Biochemist: The target is bacterial Peptidase E: MDRQIIAIGGGGFGRHPGTGIIEKYILQQSDKEKPNICFIPTATGDSDSYIVSYYTTLNKLNCKPTHLDFFKRTTDLEKLIKEQDVIFVGGGNTKSMLSVWKEWGLDTILKKAYMEGTIMSGVSAGAICWFEKGVTDSWVDKLNVMECLNFTRGNCCPHYDEEAERKPSLLKFINENLLSDCYAIDGGCAVHIKNDELYKAISFKNGKNTYLVRKENGKVNEVPLPRINIS

The starting minibinder is: GAATGSEAVRQLFDEVEEDPDVTAAIGDAFDEDGDESDNEAYDAFLRFLIDIVDELKRDPDLSDEDRAFLDLLRRLAARILAR

Folding the sequences together gives this model.
């Protein structure tokens, strides 16, 4: 079974419900005709509006959508996750989300599902959480490097073109050896990781890219990845 | 087929997608980081959603699965409006 992660730099149903282009790409990676997909909105504290936006978009697509609540009566987590073909993790506060997941053991349950071929996906917090480290503004009023779940090697910086401090901060973090090789993902773009390797870099929005940013011979370089355009 | 889930629920969201004022109101009410905001157009959408849900629930042939989903949507919308 292939191990897959689809990490989105920004966009999707949380910003533009109803378009479904990003979500359709994710669903098409399943070999199921009508995949079971579960939205995990923990990073927003299970925001009701985010859940409405999720269903507004996903009920139009060929899938069986559900979501996971932590701040209401919680179901059998292991059973729920085992039934899913696709997991989608929403944006919000990464540090708060991972703290809740660790307390409930969801991180371990998701790791088992990932190793068994369940497709992991997400935007912002839900993009970075799968990697070794991510660039986040989860605490204090600045960007930080945060240790994440390490389902796959490498590091991730979402919103790369959407916030002025993202690029300078990432270059600084890499120059200071706080991060190694990092996928820097513009809004409207994704990296698709398969079996710990970059499978595709996808742009859903004209003129937007994903980059590999790394230190080579003492110099930080930003190299655009060859991309597939989907619109 | 049985794989479609709910025709009534899908029809509801198809009608929502076709109305650009409603689609814009949904997008304005929620950003990617999950911050909620007050929005008269979004509140009107939520009341419209509740009305449609209540209409759809009058169908005696509605499956238990569709009824549970409509109940979920109604509960979410009511909770948002009560904020």
């Amino acid at each position: 079974m292939d191990r897959q992660i689809i990490a989105i730099g920004g966009g999707g149903f949380g910003r533009h419900p109803g378009t479904g282009i990003i979500e359709k790409y994710i669903l098409q990676q399943s070999d199921k005709e009508k995949p079971n997909i579960c939205f995990i909105p923990t990073a927003t504290g299970d925001s009701d509006s985010y859940i409405v936006s999720y269903y507004t978009t996903l009920n139009k697509l060929n899938c069986k959508p559900t979501h996971l609540d932590f701040f209401k009566r919680t179901t059998d987590l292991e059973k729920l996750i085992k039934e899913q073909d696709v997991i989608f993790v929403g944006g919000g506060n990464t540090k708060s989300m991972l703290s809740v997941w660790k307390e409930w053991g969801l991180d371990t349950i998701l790791k088992k599902a990932y190793m068994e071929g369940t497709i992991m996906s997400g935007v912002s917090a839900g993009a970075i959480c799968w990697f070794e480290k991510g660039v986040t503004d989860s605490w204090v009023d600045k960007l930080n490097v945060m240790e994440c779940l390490n389902f796959t090697r490498g590091n991730c910086c979402p919103h790369y073109d959407e916030e002025a401090e993202r690029k300078p901060s990432l270059l600084k973090f890499i120059n200071e050896n706080l991060l190694s090789d990092c996928y820097a993902i513009d809004g409207g773009c994704a990296v698709h990781i398969k079996n710990d390797e970059l499978y595709k870099a996808i742009s859903f929005k004209n003129g937007k890219n994903t980059y590999l940013v790394r230190k080579e011979n003492g110099k930080v370089n930003e190299v655009p990845l060859p991309r597939i355009n989907i619109s | 087929g049985a794989a479609t889930g709910s025709e009534a629920v899908r029809q509801l969201f198809d009608e929502v997608e076709e109305d650009p004022d409603v689609t814009a109101a949904i997008g304005d009410a929620f950003d990617e980081d999950g911050d909620e905001s007050d929005n008269e157009a979004y509140d009107a959408f939520l009341r419209f959603l509740i009305d449609i849900v209540d209409e759809l629930k009058r169908d005696p042939d509605l499956s238990d699965e569709d009824r549970a989903f409509l109940d979920l949507l109604r509960r979410l919308a009511a909770r948002i409006l009560a904020r």

Structural biologist: All structures and effects here come from computation, not from experiment.

Biochemist: How does I80L, in the binder's fourth helix, affect binding?

Structural biologist: Unfavourably: predicted binding suffers. Leucine keeps the hydrophobic character and moves the side chain's branch point, but neither version has a reliable placement on the target, so contacts cannot explain the loss.

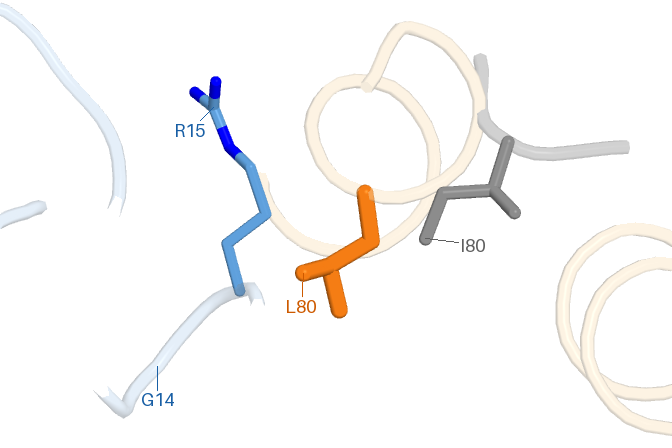
I80L near target G14 and R15, with the old binder overlaid on the new pose, the old side chain gray, the new one orange and target residues blue. Dashes in these pictures mark polar contacts in a single prediction; the description keeps to bonds found in a majority of the models.

Biochemist: Would the loop mutant A3G/D33F/E36A be preferred over the starting design?

Structural biologist: No, the start is predicted to bind better. The swaps remove two negative charges and add a flexible glycine and an aromatic ring. With no dependable pose, I cannot say which matters.

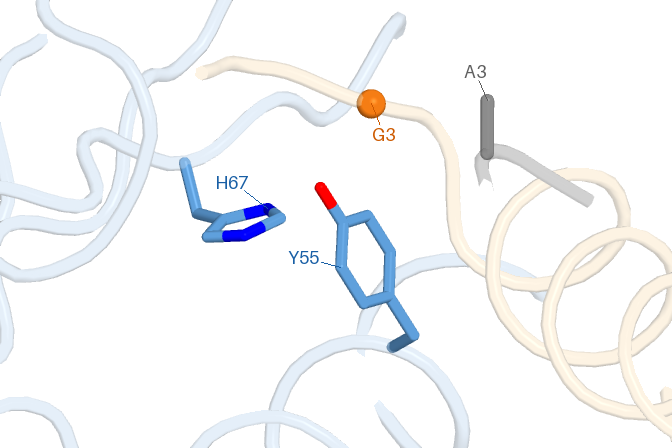
A3G near target Y55 and H67, with the old binder overlaid on the new pose.

Biochemist: Is E32S/L76N predicted to be an improvement?

Structural biologist: No, a step backward. A loop loses an acid, and the fourth helix trades leucine for polar asparagine. Asparagine's poor fit in helices may contribute, but the binding geometry remains uncertain.

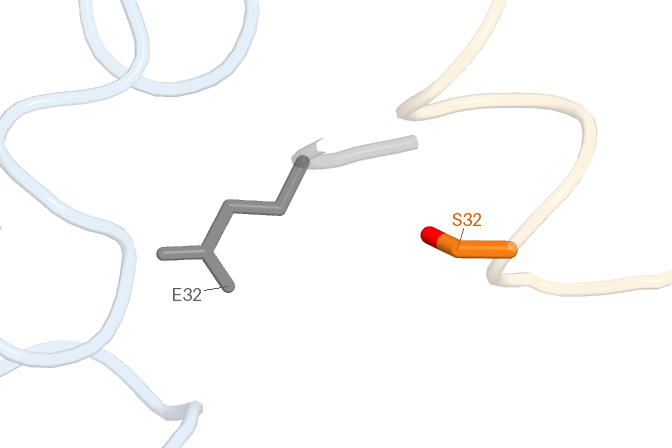
E32S, with the old binder overlaid on the new pose and no target residue close enough to draw.

Biochemist: Where does F13L/L73V land relative to the start?

Structural biologist: Below it in the predictions. Both swaps shrink hydrophobic side chains, in the first and fourth helices respectively. Lost packing is plausible, though there are no trustworthy contacts to confirm it.

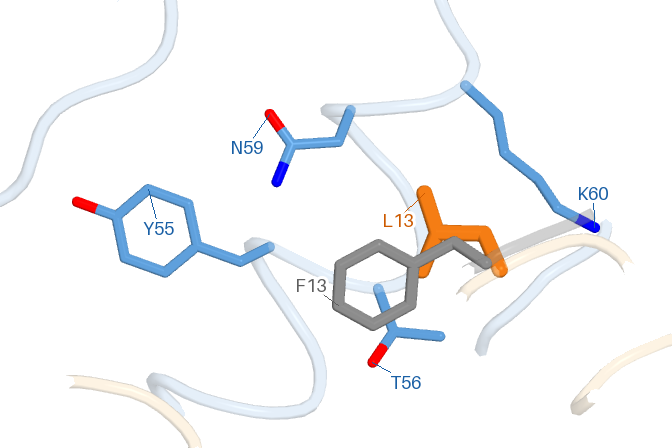
F13L beside target Y55, T56, N59 and K60.

Biochemist: What is the effect of E36P/L76K?

Structural biologist: Neutral: predicted binding is about the same. Proline restricts a loop and lysine puts a charge on the fourth helix, yet the binder still finds no definite position. The start remains the current lead.

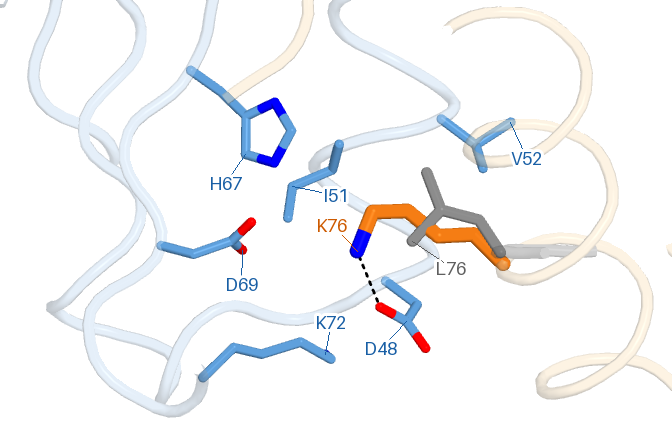
L76K with target D48, I51, V52, H67, D69 and K72.

Biochemist: Would E32L alone be preferred?

Structural biologist: No, the current lead is expected to bind better. A hydrophobic side chain replaces the loop's carboxylate, so the charge or polarity may be useful, but neither model is firm enough to identify a partner.

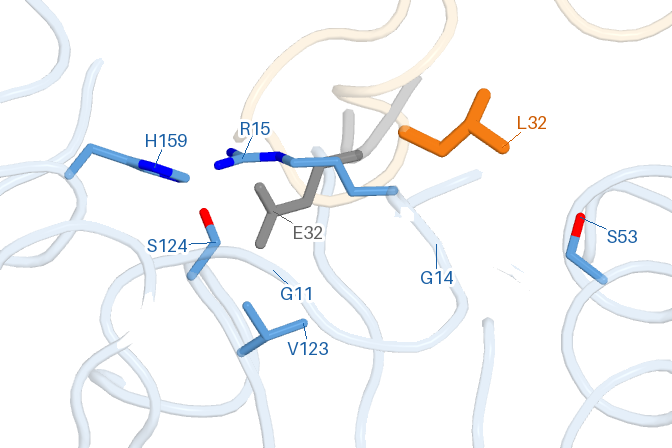
E32L among target residues including G11, G14, R15 and H159.

Biochemist: Does T4D/R10Y/F69N improve on the current lead?

Structural biologist: No, it is a predicted setback. The binder's amino-terminal region becomes more negative, and its fourth helix loses an aromatic ring. The placement is again too uncertain to supply a reason.

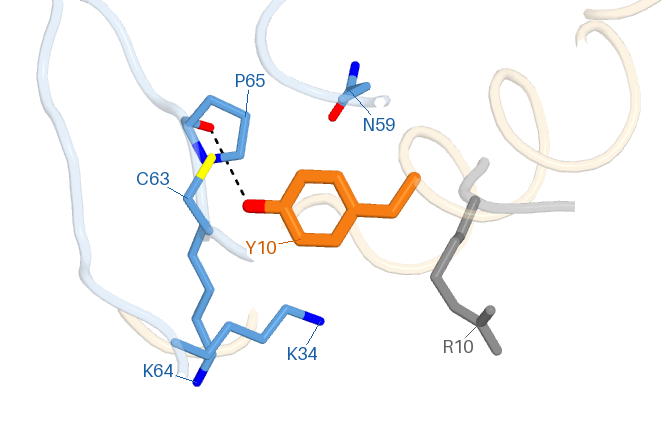
R10Y near target K34, N59 and K64, with the old binder overlaid on the new pose.

Biochemist: Where does the loop swap F30I land?

Structural biologist: Above the current lead in predicted binding, so it is carried forward. With phenylalanine there is no reliable pose; with isoleucine the binder settles, resting that side chain against target G14 and S49. I infer that the smaller, branched shape fits this spot better than a broad ring. Glycine has no side chain, so packing there means approaching the target's backbone closely.

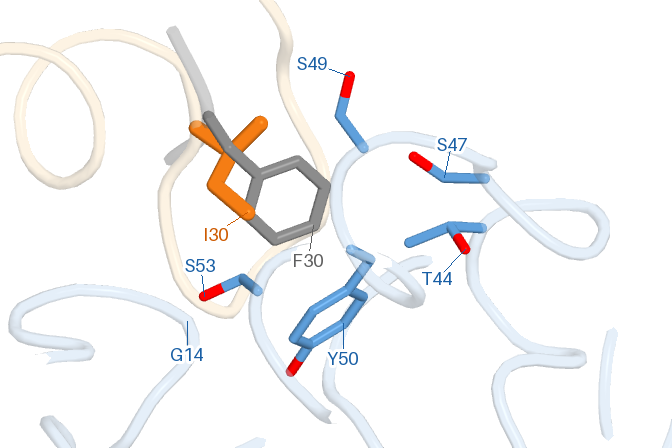
F30I with target G14, T44, S47, S49, Y50 and S53.

Biochemist: How does adding L76F/R79P/I80L affect binding?

Structural biologist: Predicted binding suffers badly. In the current lead, binder L76 lies against target D48, I51 and V52, binder R79 forms a salt bridge with target D48, and binder I80 meets target D48 and S49. The mutant has no settled pose. Proline removes the charge and probably distorts the fourth helix, but its effect cannot be separated from the other swaps.

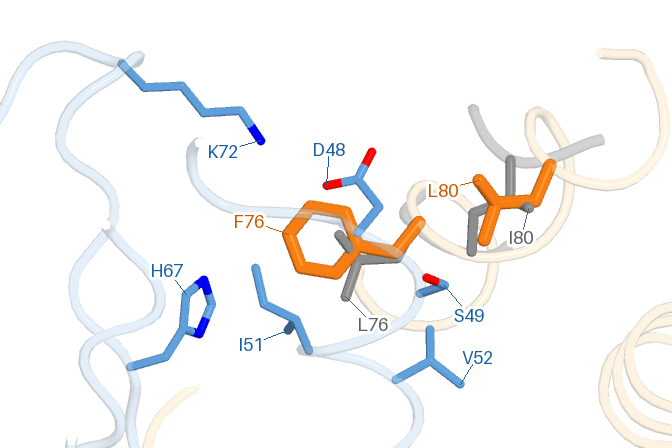
L76F and I80L near target D48, S49, I51 and V52.

Biochemist: Would L72Q be preferred over the current lead?

Structural biologist: No, the lead is predicted to bind better. Its L72, on the fourth helix, touches target Y55 and H67, whereas with glutamine the placement becomes uncertain. Those ring-bearing residues probably suit a nonpolar neighbour better than an amide, which is costly to remove from water.

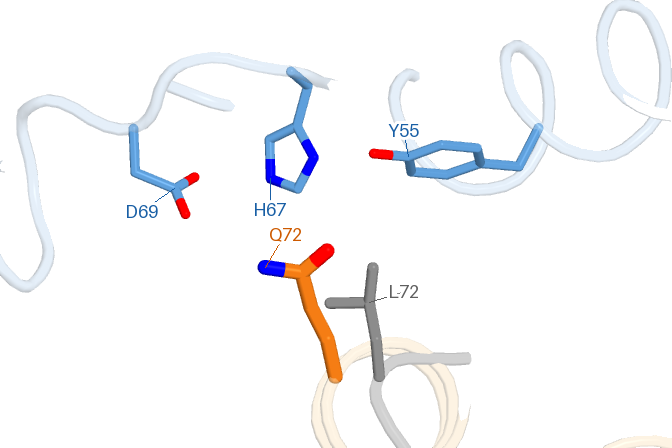
L72Q beside target Y55, H67 and D69.

Biochemist: Is E17R/F69V/L72K an improvement?

Structural biologist: No, a large predicted step backward. Binder E17, in the first helix, pairs with target K60, and arginine would put positive against positive. Valine removes the ring lying against target Y55 and N59, while lysine brings charge to the contact with target Y55 and H67. Any of these could explain why no convincing pose remains.

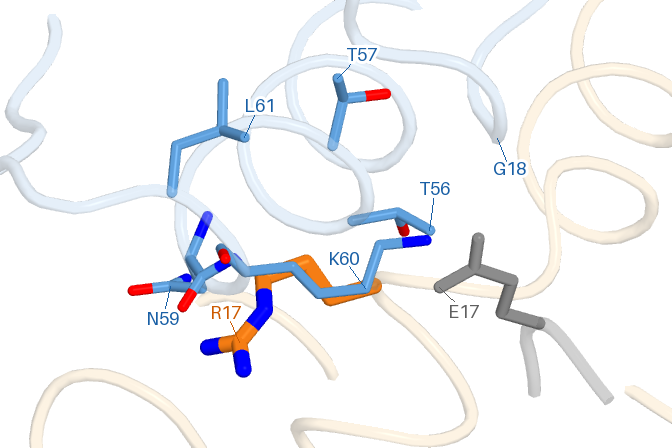
E17R near target T56, N59 and K60, with the mutant overlaid on the earlier pose.

Biochemist: Where does E17D/F45W land?

Structural biologist: Above the current lead in the predictions, and both swaps join F30I. The shorter aspartate keeps the salt bridge to target K60, and tryptophan, in the third helix, contacts target V52 as phenylalanine does. The larger ring may cover that valine better, but the partners are unchanged and neither swap can take sole credit.

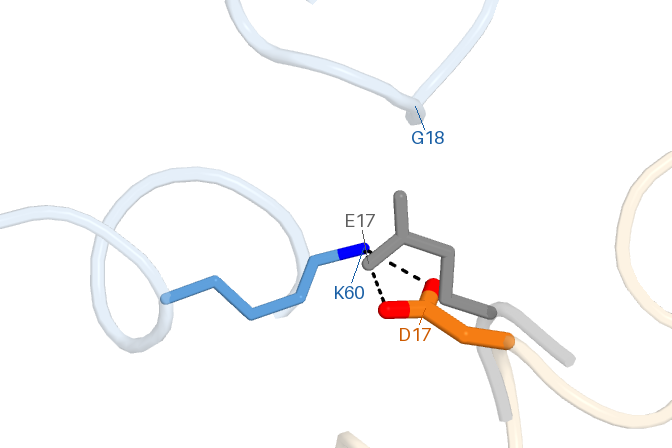
E17D with target G18 and K60.

Biochemist: What does I26L/A44R/L76A do to binding?

Structural biologist: It is strongly unfavourable in the model. In the lead, I26 on the second helix touches target P17, A44 on the third has no consistent partner, and L76 covers target D48, I51 and V52. The mutant loses its defined placement. Alanine may leave that largely hydrophobic patch unfilled, although the other swaps could contribute.

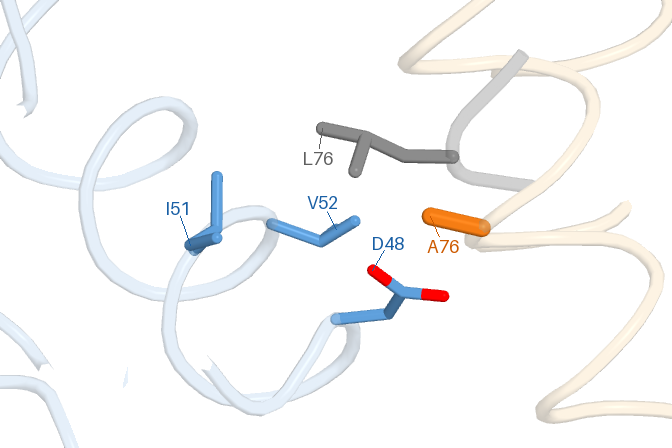
L76A beside target D48, I51 and V52.

Biochemist: Would F13L/E32Y/F69L be preferred?

Structural biologist: No, the current lead is expected to bind far better. Its F13 spans target Y55, T56, N59 and K60, and its F69 also meets target Y55 and N59. Its E32 forms a salt bridge with target R15 and hydrogen bonds to the backbone of target G11, with a further backbone-to-backbone bond to target G92. The mutant cannot be placed reliably, perhaps because it gives up both rings and the charge pair at once.

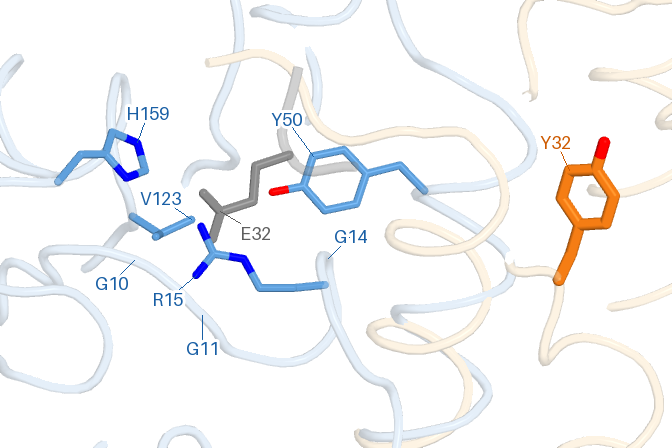
E32Y near target G11, G14 and R15, with the mutant overlaid on the earlier pose.

Biochemist: Is F13M/L72M predicted to be an improvement?

Structural biologist: No, roughly equal, so the lead stays. Binder M13 keeps target T56 and K60 but loses Y55 and N59, while binder M72 retains target Y55 and H67. Elsewhere, binder W45 gains contact with target T56, and binder E36 loses its hydrogen bond to target S47. Flexible, nonpolar methionine seems an adequate substitute in this pairing.

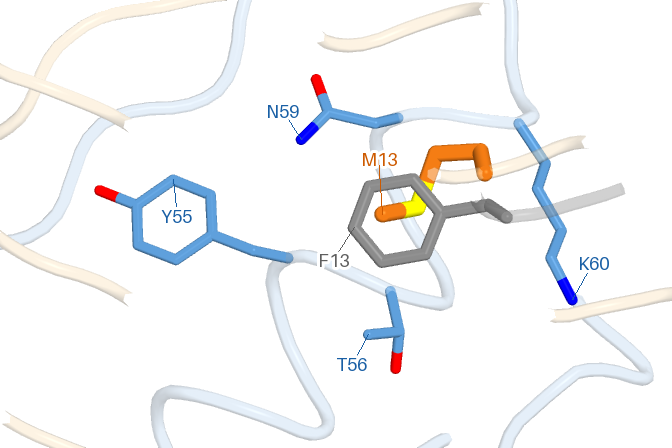
F13M with target Y55, T56, N59 and K60.

Biochemist: Where does F13Q alone land?

Structural biologist: Far below the current lead in predicted binding. The ring's packing along the target helix from Y55 to K60 gives way to an uncertain pose. Glutamine is close to methionine in size, so polarity is the likelier problem. Shape may count too, since both mutants carrying F13L fare worse, though each has other swaps.

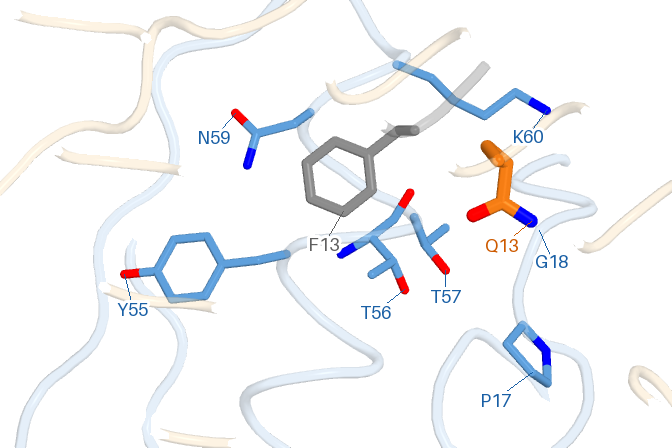
F13Q among target residues including Y55, T56, N59 and K60.

Biochemist: How would you characterise E18A/E36P/E55R?

Structural biologist: Very favourable: predicted binding improves greatly, making this the current lead. Binder positions 18 and 55, in the first and third helices, have no persistent target contact before or after. Binder E36 hydrogen bonds to target S47 and S49, whereas proline only grazes S49.

The pose also shifts. Binder D28 now lies against target R15 and hydrogen bonds to the backbone of target H16, and binder A29 gains a backbone-to-backbone bond with target G14. In exchange, binder F13 loses target K60, binder I26 loses target P17, and binder E32 loses its salt bridge to target R15.

Proline may shape the loop for this arrangement, or removing three acids may improve the overall charge balance. No swap is isolated, and E36P paired with L76K is neutral in the starting design.

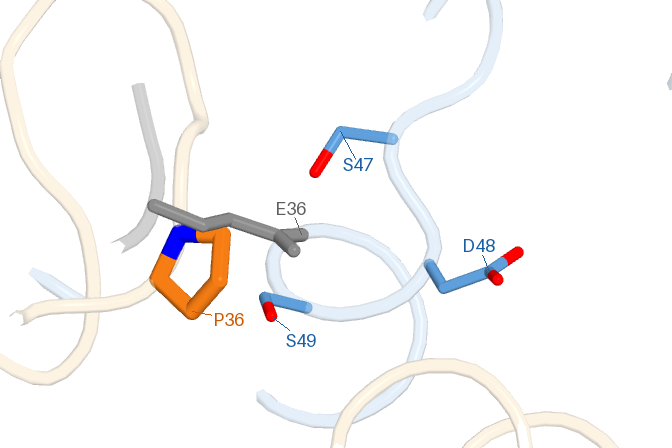
E36P beside target S47, D48 and S49.

Biochemist: Which design is best overall?

Structural biologist: The one carrying E17D/E18A/F30I/E36P/F45W/E55R. It has a confidently modelled interface and is predicted to bind far better than the start. Its sequence is: GAATGSEAVRQLFDEVDADPDVTAAIGDAIDEDGDPSDNEAYDAWLRFLIDIVDRLKRDPDLSDEDRAFLDLLRRLAARILAR

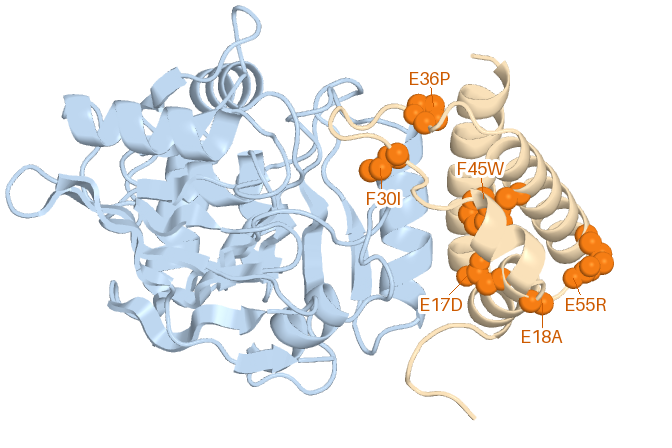
The final complex, with the target pale blue, the binder pale orange and side chains that differ from the start as orange spheres.

Biochemist: What does this target want from a binder?

Structural biologist: The predictions favor hydrophobic coverage of the target helix from D48 to K60. Binder F13, F69 and L73 gather around target Y55, binder W45 covers target V52 and T56, and binder L76 and I80 together cover target D48, S49, I51 and V52. Complementary charges sit at either end, with binder D17 facing target K60 and binder R79 facing target D48.

They also favor a closely fitting loop. Binder position 30 does better with isoleucine than phenylalanine, the only gain traced to a single swap. In the final model it nestles against target G14, R15, S49 and Y50, and its backbone, like that of binder A29, bonds to target G14. Binder D28, G34 and Y42 add hydrogen bonds to target H16, S47 and S49, respectively.

The predictions argue against glutamine at binder positions 13 and 72, where methionines are tolerated together. From combined swaps, and so less certainly, they discourage a positive charge at binder position 17, smaller residues at 69, alanine or phenylalanine at 76, and proline at 79. Like charges remain close, binder E32 to target E163 and binder R79 to target K72, but every mutant replacing either binder residue fares worse in its earlier background, so the predictions offer no support for simply removing them.